# Fitting a nanobody to a PHD-type domain-containing protein

The surface our nanobody covered was built mostly from strands, with aromatic side chains among polar and charged ones, and with loops and helical residues completing the site. It belonged to a PHD-type domain-containing protein from Pentapetalae.

Target sequence: MAKAKAPRRTLDSYTVKPINKTVKPGDCVLMRPSDPSKPSYVAKIERIESDGRGPNVRVRVRWYYRPEESIGGRRQFHGSKEVFLSDHYDTQSADTIEGKCMVHSFKNYTKLDAVGNDDFFCRFEYNSSTGAFNPDRVAVYCKCEMPYNPDDLMVQCEGCSDWFHPACIEMSAEEAKRLDHFFCENCSSEGQKKLQNSHNTRQSDAKAETKRRRR

Starting nanobody: EVQLVESGGGLVQPGRSLTLSCAASGFTIIRRTMGWYRQAPGKQRELVAAISGGRTDYADSVKGRFTISRDNAKNSIYLQMNSLRPEDTALYYCALFRDGIDDYDVDSVAYWGQGTQVTVSS

The two are predicted to dock like this:
Amino acid sequence: MAKAKAPRRTLDSYTVKPINKTVKPGDCVLMRPSDPSKPSYVAKIERIESDGRGPNVRVRVRWYYRPEESIGGRRQFHGSKEVFLSDHYDTQSADTIEGKCMVHSFKNYTKLDAVGNDDFFCRFEYNSSTGAFNPDRVAVYCKCEMPYNPDDLMVQCEGCSDWFHPACIEMSAEEAKRLDHFFCENCSSEGQKKLQNSHNTRQSDAKAETKRRRR
Amino acid sequence: EVQLVESGGGLVQPGRSLTLSCAASGFTIIRRTMGWYRQAPGKQRELVAAISGGRTDYADSVKGRFTISRDNAKNSIYLQMNSLRPEDTALYYCALFRDGIDDYDVDSVAYWGQGTQVTVSS
Repeated sequence: MAKAKAPRRTLDSYTVKPINKTVKPGDCVLMRPSDPSKPSYVAKIERIESDGRGPNVRVRVRWYYRPEESIGGRRQFHGSKEVFLSDHYDTQSADTIEGKCMVHSFKNYTKLDAVGNDDFFCRFEYNSSTGAFNPDRVAVYCKCEMPYNPDDLMVQCEGCSDWFHPACIEMSAEEAKRLDHFFCENCSSEGQKKLQNSHNTRQSDAKAETKRRRR
Repeated sequence: EVQLVESGGGLVQPGRSLTLSCAASGFTIIRRTMGWYRQAPGKQRELVAAISGGRTDYADSVKGRFTISRDNAKNSIYLQMNSLRPEDTALYYCALFRDGIDDYDVDSVAYWGQGTQVTVSS
């Protein structure tokens, strides 16, 4: 018969000594990967527990998965800082915490002035057993009808307001950056293109438009 | 349905090597705590190695000789067993733990495989 374990106490916060950082429930953290050649794991702290003695502090976490870690793998519309909030809860030693990070909503991420090493964003919940995403449909753009990747340079059509990848419309990135005005193939006719005083191009911080696509 | 299927066992001479595989289905192994146990005739089932999000752990008797690893793309874990000794002879089980950190008591295992036999003999 297994012996009963001592009750563990819930802590409101805990200071991780090697990094001198205080964590609390609701914080997002970077955690040591089992393979040191891999990027740190990203987690949300749900609860902090102690057995009342010294170094045996544990964290109950909800894992974020990187696109490479999902059943479907990384798709080209997944951002380099994108993570998925999984249904995988776990208990880990607090000593695996390497630092704090921020997991932004997609809307807030696209508004950041600068994206730091510890900034991530999440727009999908992920079922780790089935590979399903919630939401299962998101806005799509361009003739390729893909969800927005905030790392992509895109140009907005002034006729239909859709966003287009330069490569999908046979335009170089340099041509896209030089445009004052853009009309897509469907919205333009020969001799009606006009130069105007402003660009409407974006990279990394481009706004999302809503048009659903199943994930 | 969670299933764990071990393979790679066999009869080998002392000093030789074997690699055990455990293919998982019904869940993804990513960041799960999983491990290998072994049971020799007449003995209790004992932990050999475990792998979790931030750690690997080994029984003292196998440190330096055995290596646990994970391949998320194949949804499998492995046990590389080098410098095998007669006392390593046992039925080896793949295990999925209920949680990410524990004392590795057998009661902490949620699912077991059927086992694969390793016999180290001259």

No affinity experiment backs what follows; the structures and outcomes are all predictions. Residues are numbered sequentially along each chain, not by an antibody scheme.

At the start, the binder's CDR1 lay against target Tyr41, Trp63, Tyr65 and Glu69. CDR2 met the backbone of target Ser34, and CDR3 reached target Arg60 and Asp90.

## I101L

I101L, in CDR3, was predicted to be neutral. The isoleucine had only grazed target Arg58, whereas leucine rested against target Arg58, Thr91, Gln92 and Ser93. The added contact brought no evident gain, and the starting design remained the running best.

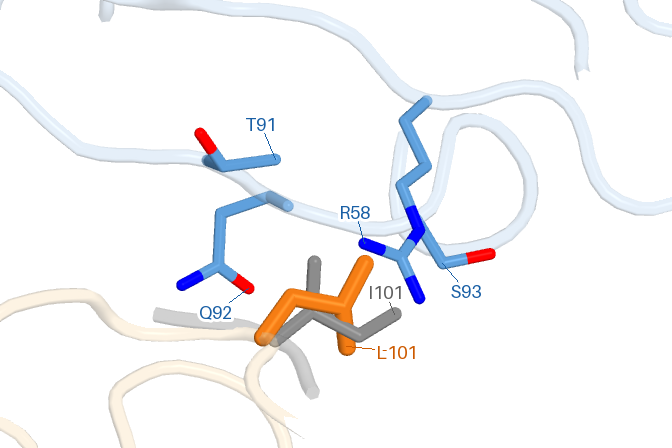
I101L beside target Arg58, Thr91, Gln92 and Ser93, with the old side chain gray, the new one orange and target residues blue. The close-ups each come from a single predicted structure, whose polar contacts are dashed; some don't hold up in repeat predictions, and the text doesn't count them.

## I30S/D99L

The I30S/D99L variant was far inferior by the score and was dropped. Binder Ile30 had leaned on target Tyr65 and Glu69, and binder Asp99 had formed a salt bridge with target Arg60. With nonpolar bulk and a charge both removed, the binder could not be placed reliably, and either edit might have been responsible.

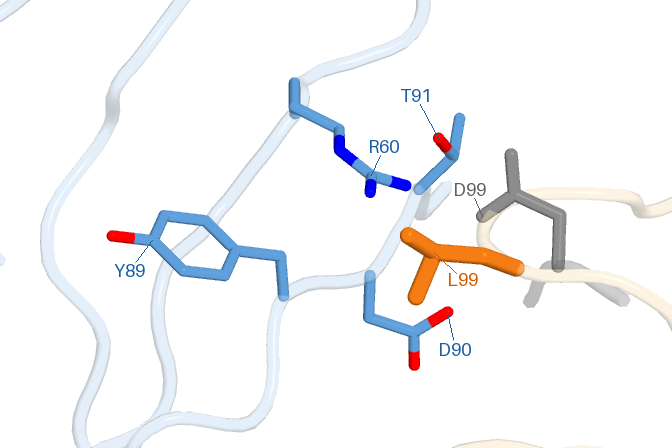
D99L, with the variant laid onto the earlier design's pose, near target Arg60, Asp90 and Thr91.

## I30R/R31V

I30R/R31V was predicted to be strongly deleterious. Consider what binder Arg31 had been doing: it lay against target Tyr41, Trp63 and Tyr65, hydrogen-bonded to the Tyr64 backbone and paired with Glu69. Valine offered neither that reach nor that charge, though the new arginine next door may also have hurt. No trustworthy pose emerged.

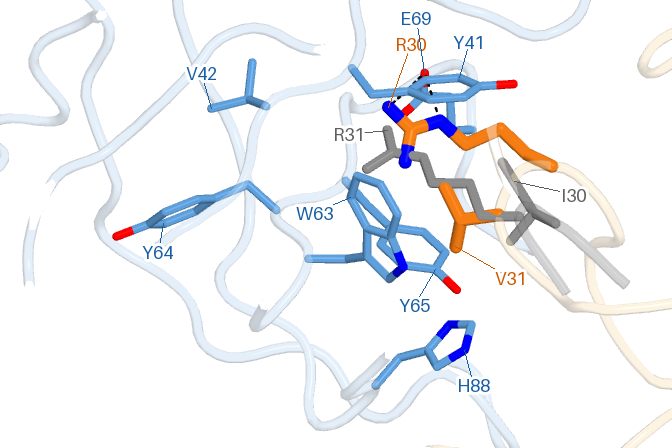
I30R/R31V among target Tyr41, Trp63, Tyr65 and Glu69.

## G54S

G54S, in CDR2, was superior by the score and became the running best. Where glycine had made only glancing contact, serine hydrogen-bonded to target Gln92 and the backbone of target Arg32, and touched Thr96. These gains plausibly outweighed losses elsewhere: binder Ile30's backbone bond and binder Asp99's salt bridge. Binder Gly100 switched its backbone bond from target Asp90 to Thr91.

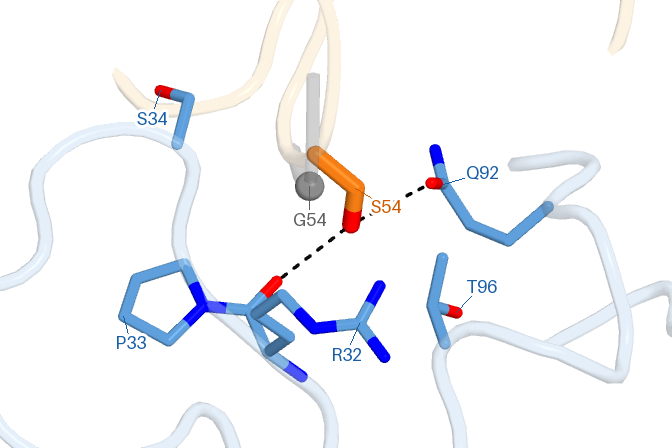
G54S beside target Arg32, Gln92 and Thr96.

## R32H

By the score, R32H was far inferior. The binder's Arg32 had rested on target His88 and hydrogen-bonded to Ser128. With histidine, the pose became uncertain; perhaps the shorter, mostly uncharged ring could not stand in for arginine.

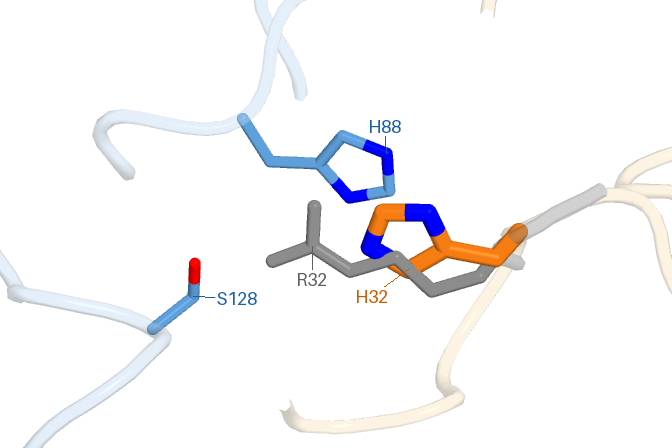
R32H with target His88 and Ser128.

## G53F/D102S

G53F/D102S was predicted to be beneficial, and both edits were carried forward. Binder Phe53 kept glycine's backbone pairing with target Ser34 and set its ring against target Met31, Tyr41, Trp63, Gln92 and Thr96. Binder Ser102 made no lasting contact, giving up aspartate's salt bridges to target Arg8 and Arg58, and CDR1 lost its hydrogen bonds to target Ser128. Covering the partly aromatic patch seemed the likelier benefit, but neither edit was tried alone.

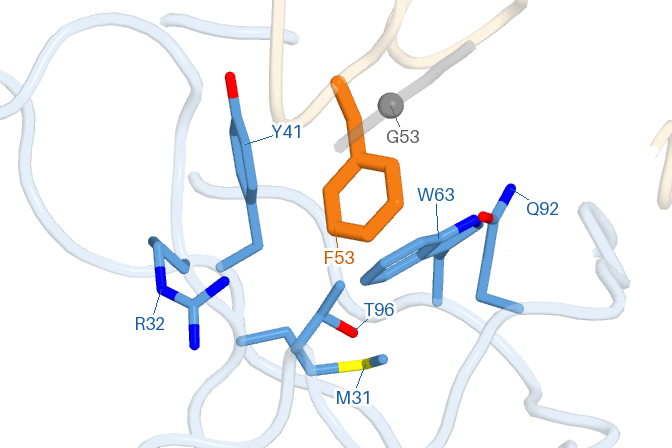
G53F among target Met31, Tyr41, Trp63, Gln92 and Thr96.

## I30Y/F53L

Next, I30Y/F53L came out far inferior by the score. Tyrosine may have crowded target Tyr65 and Glu69, while leucine removed the ring that had met target Tyr41 and Trp63. Without a dependable pose, both ideas remained conjecture.

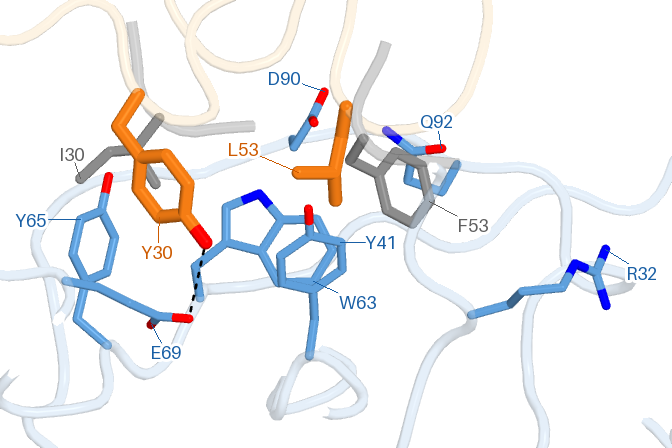
I30Y/F53L near target Tyr41, Trp63, Tyr65 and Glu69.

## R31F/F53L

R31F/F53L was predicted to be deleterious. Binder Phe31 kept arginine's aromatic neighbours and added target His88, but lost the bonds to target Tyr64 and Glu69. Binder Leu53 lost phenylalanine's contact with target Met31 and Thr96. Since a pose survived with Leu53 here, I30Y may have contributed to the previous result.

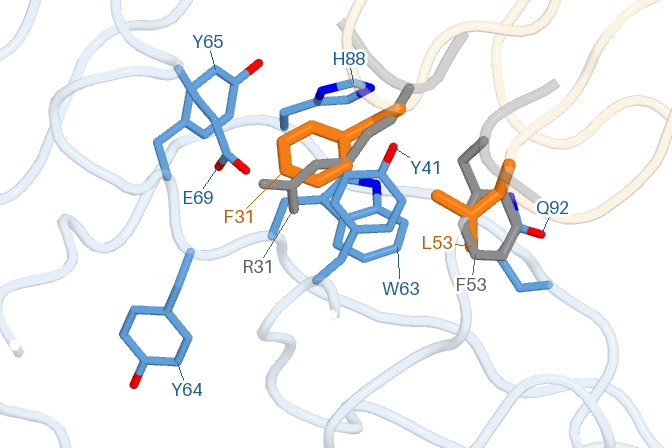
R31F/F53L with target Tyr41, Trp63, Glu69 and His88.

## R31L/S54E

The pair R31L/S54E was inferior by the score. Binder Leu31 still met target Tyr41, Trp63 and Tyr65 but could not make arginine's polar bonds. Binder Glu54 rested on target Thr96, which serine by now only brushed. Nonpolar contact at position 31 was perhaps insufficient, although the new negative charge could have shared the blame.

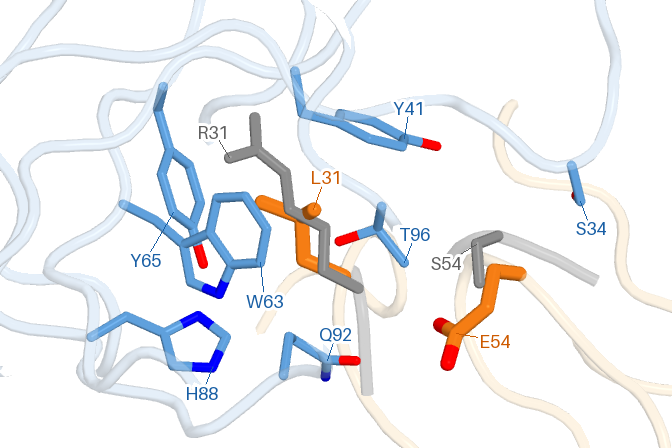
R31L/S54E near target Tyr41, Trp63, Tyr65 and Thr96.

## T28Q/R55L

T28Q/R55L was superior by the score, giving a new running best. Binder Thr28 had sat against target Ser128. The longer glutamine contacted target Ile71 and Tyr126, hydrogen-bonding to Tyr126 and the Glu69 backbone. Binder position 55 hardly met target Ser34 before or after, while binder Ile101 gained contact with target Gln92. The contacts pointed toward glutamine's reach, without isolating its effect.

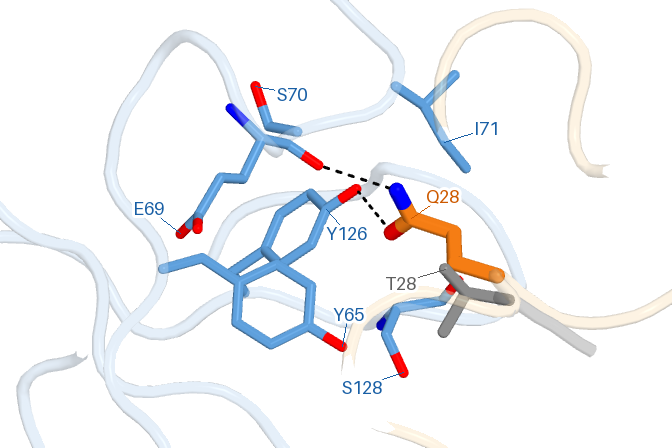
T28Q beside target Glu69, Ile71, Tyr126 and Ser128.

## I30S

Made alone, I30S left the score essentially unchanged and was not kept. Serine only skimmed target Tyr65 and Glu69, so isoleucine's packing there appeared dispensable. Think back to I30S/D99L: suspicion now fell on D99L, although the surrounding design had changed since then.

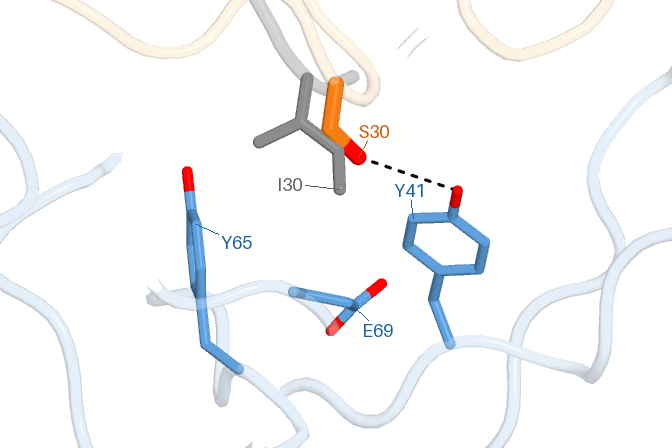
I30S near target Tyr41, Tyr65 and Glu69.

## S52D/I101Q

The prediction for S52D/I101Q was strongly deleterious. Binder Ile101 had by now settled against target Arg58, Thr91 and Gln92, pairing backbones with Thr91. Glutamine merely grazed Arg58, and binder Asp99 also lost its hold on target Thr91. A loosened CDR3 was one plausible cause; the charge that binder Asp52 brought to the interface's edge was another.

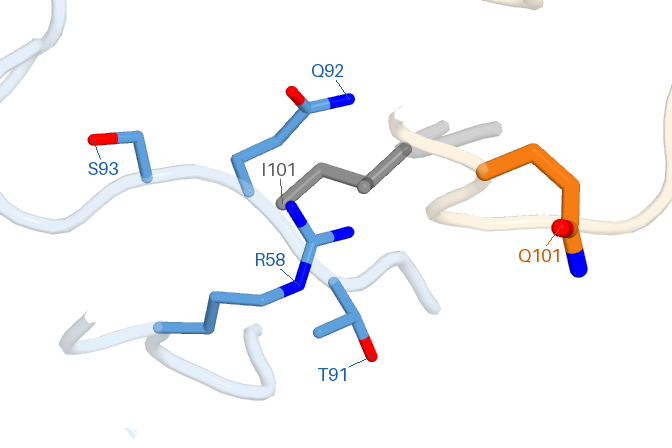
I101Q with target Arg58, Thr91, Gln92 and Ser93.

## G26I/F53R

G26I/F53R was inferior by the score, and by a wide margin. No convincing complex was modelled. Arginine probably suited the patch around target Met31, Tyr41 and Trp63 poorly, but replacing binder Gly26, which had scarcely reached target Ser129, might also have strained CDR1.

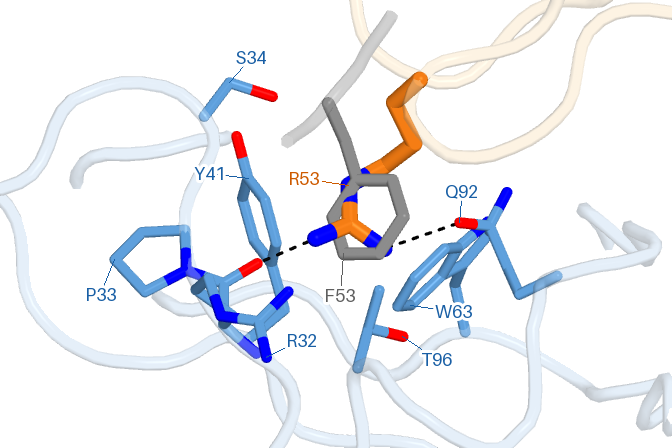
F53R among target Arg32, Tyr41, Trp63 and Gln92.

## Q28Y/R31Y

Q28Y/R31Y was predicted to be highly deleterious. Binder Tyr28 kept contact with target Ile71 but lost glutamine's hydrogen bonds. Binder Tyr31 preserved the aromatic contacts and the bond to the target's Tyr64 backbone, while offering Glu69 a hydrogen bond in place of a salt bridge. The lost polar interactions at either position could have explained the drop.

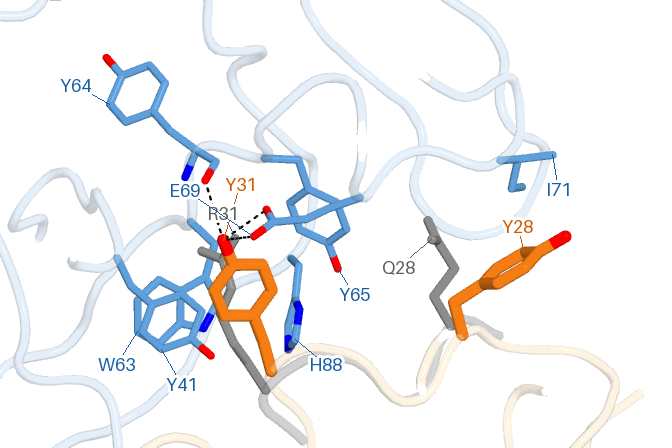
Q28Y/R31Y beside target Trp63, Tyr64, Glu69 and Ile71.

## R31S

The single edit R31S was far inferior by the score. The binder adopted a different pose, in which its Ser31 touched and hydrogen-bonded to target Asp136, with none of arginine's former partners. Here position 31 was isolated, supporting the inference that Arg31 anchored the binder.

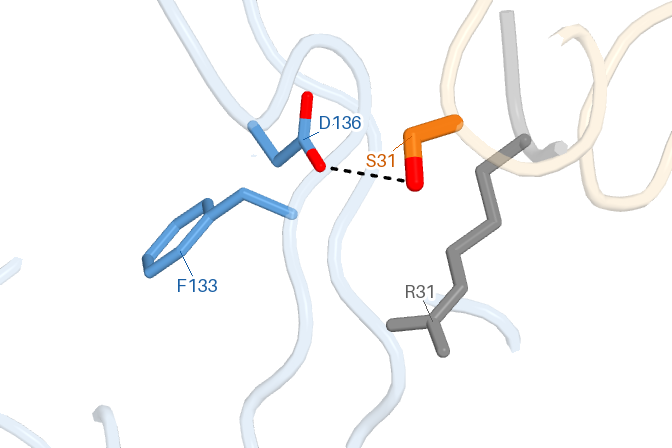
R31S, with the old binder laid onto the new pose, near target Phe133 and Asp136.

## F53H/I101H

F53H/I101H was predicted to be severely deleterious. Binder His53 kept much of phenylalanine's footprint and hydrogen-bonded to target Gln92, but lost target Met31 and Arg32. Binder His101 only brushed target Arg58, and binder Asp99 lost its salt bridge. Both edits made nonpolar side chains more polar, and either could have been costly.

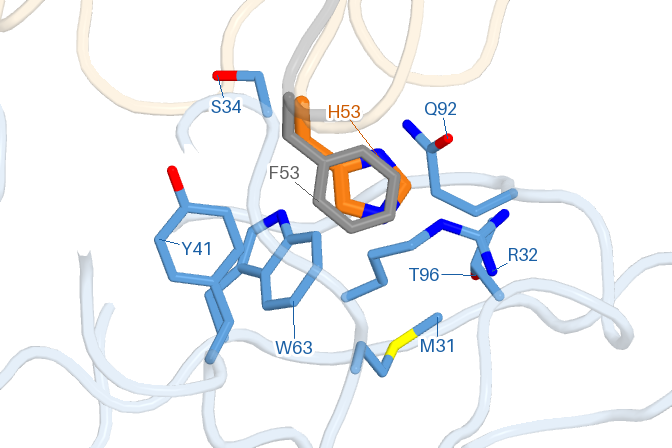
F53H among target Met31, Tyr41, Trp63 and Gln92.

## T28Q/G53F/G54S/R55L/D102S

The overall best design carried T28Q/G53F/G54S/R55L/D102S. It was far superior to the start by the score, and its interface was predicted with confidence.

Final sequence: EVQLVESGGGLVQPGRSLTLSCAASGFQIIRRTMGWYRQAPGKQRELVAAISFSLTDYADSVKGRFTISRDNAKNSIYLQMNSLRPEDTALYYCALFRDGISDYDVDSVAYWGQGTQVTVSS

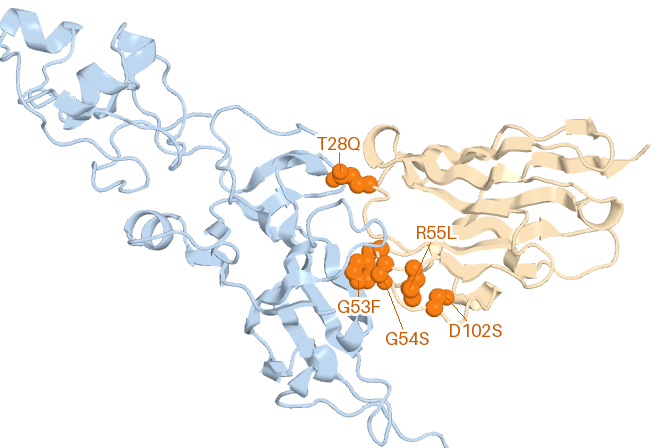
The final complex, with the target pale blue, the binder pale orange and the side chains changed from the start as orange spheres.

## What this target wanted

So what did the predictions favor? Most clearly, they favored arginine at binder position 31, long enough to lie along target Tyr41, Trp63 and Tyr65, and charged to pair with Glu69. Beside it, arginine was preferred to histidine at position 32. In CDR2, a small hydrogen-bonding serine at 54 improved on glycine.

On the evidence of paired edits, they also favored phenylalanine at binder position 53, against target Met31, Tyr41 and Trp63, and glutamine at 28, bonding to target Glu69 and Tyr126. CDR3 did best with aspartate at 99, facing target Arg60, and isoleucine or leucine at 101, beside target Thr91.

The changes to avoid were replacing either CDR1 arginine and, less certainly, putting polar side chains at binder positions 53 or 101, removing the charge at 99, or enlarging position 30, which tolerated serine.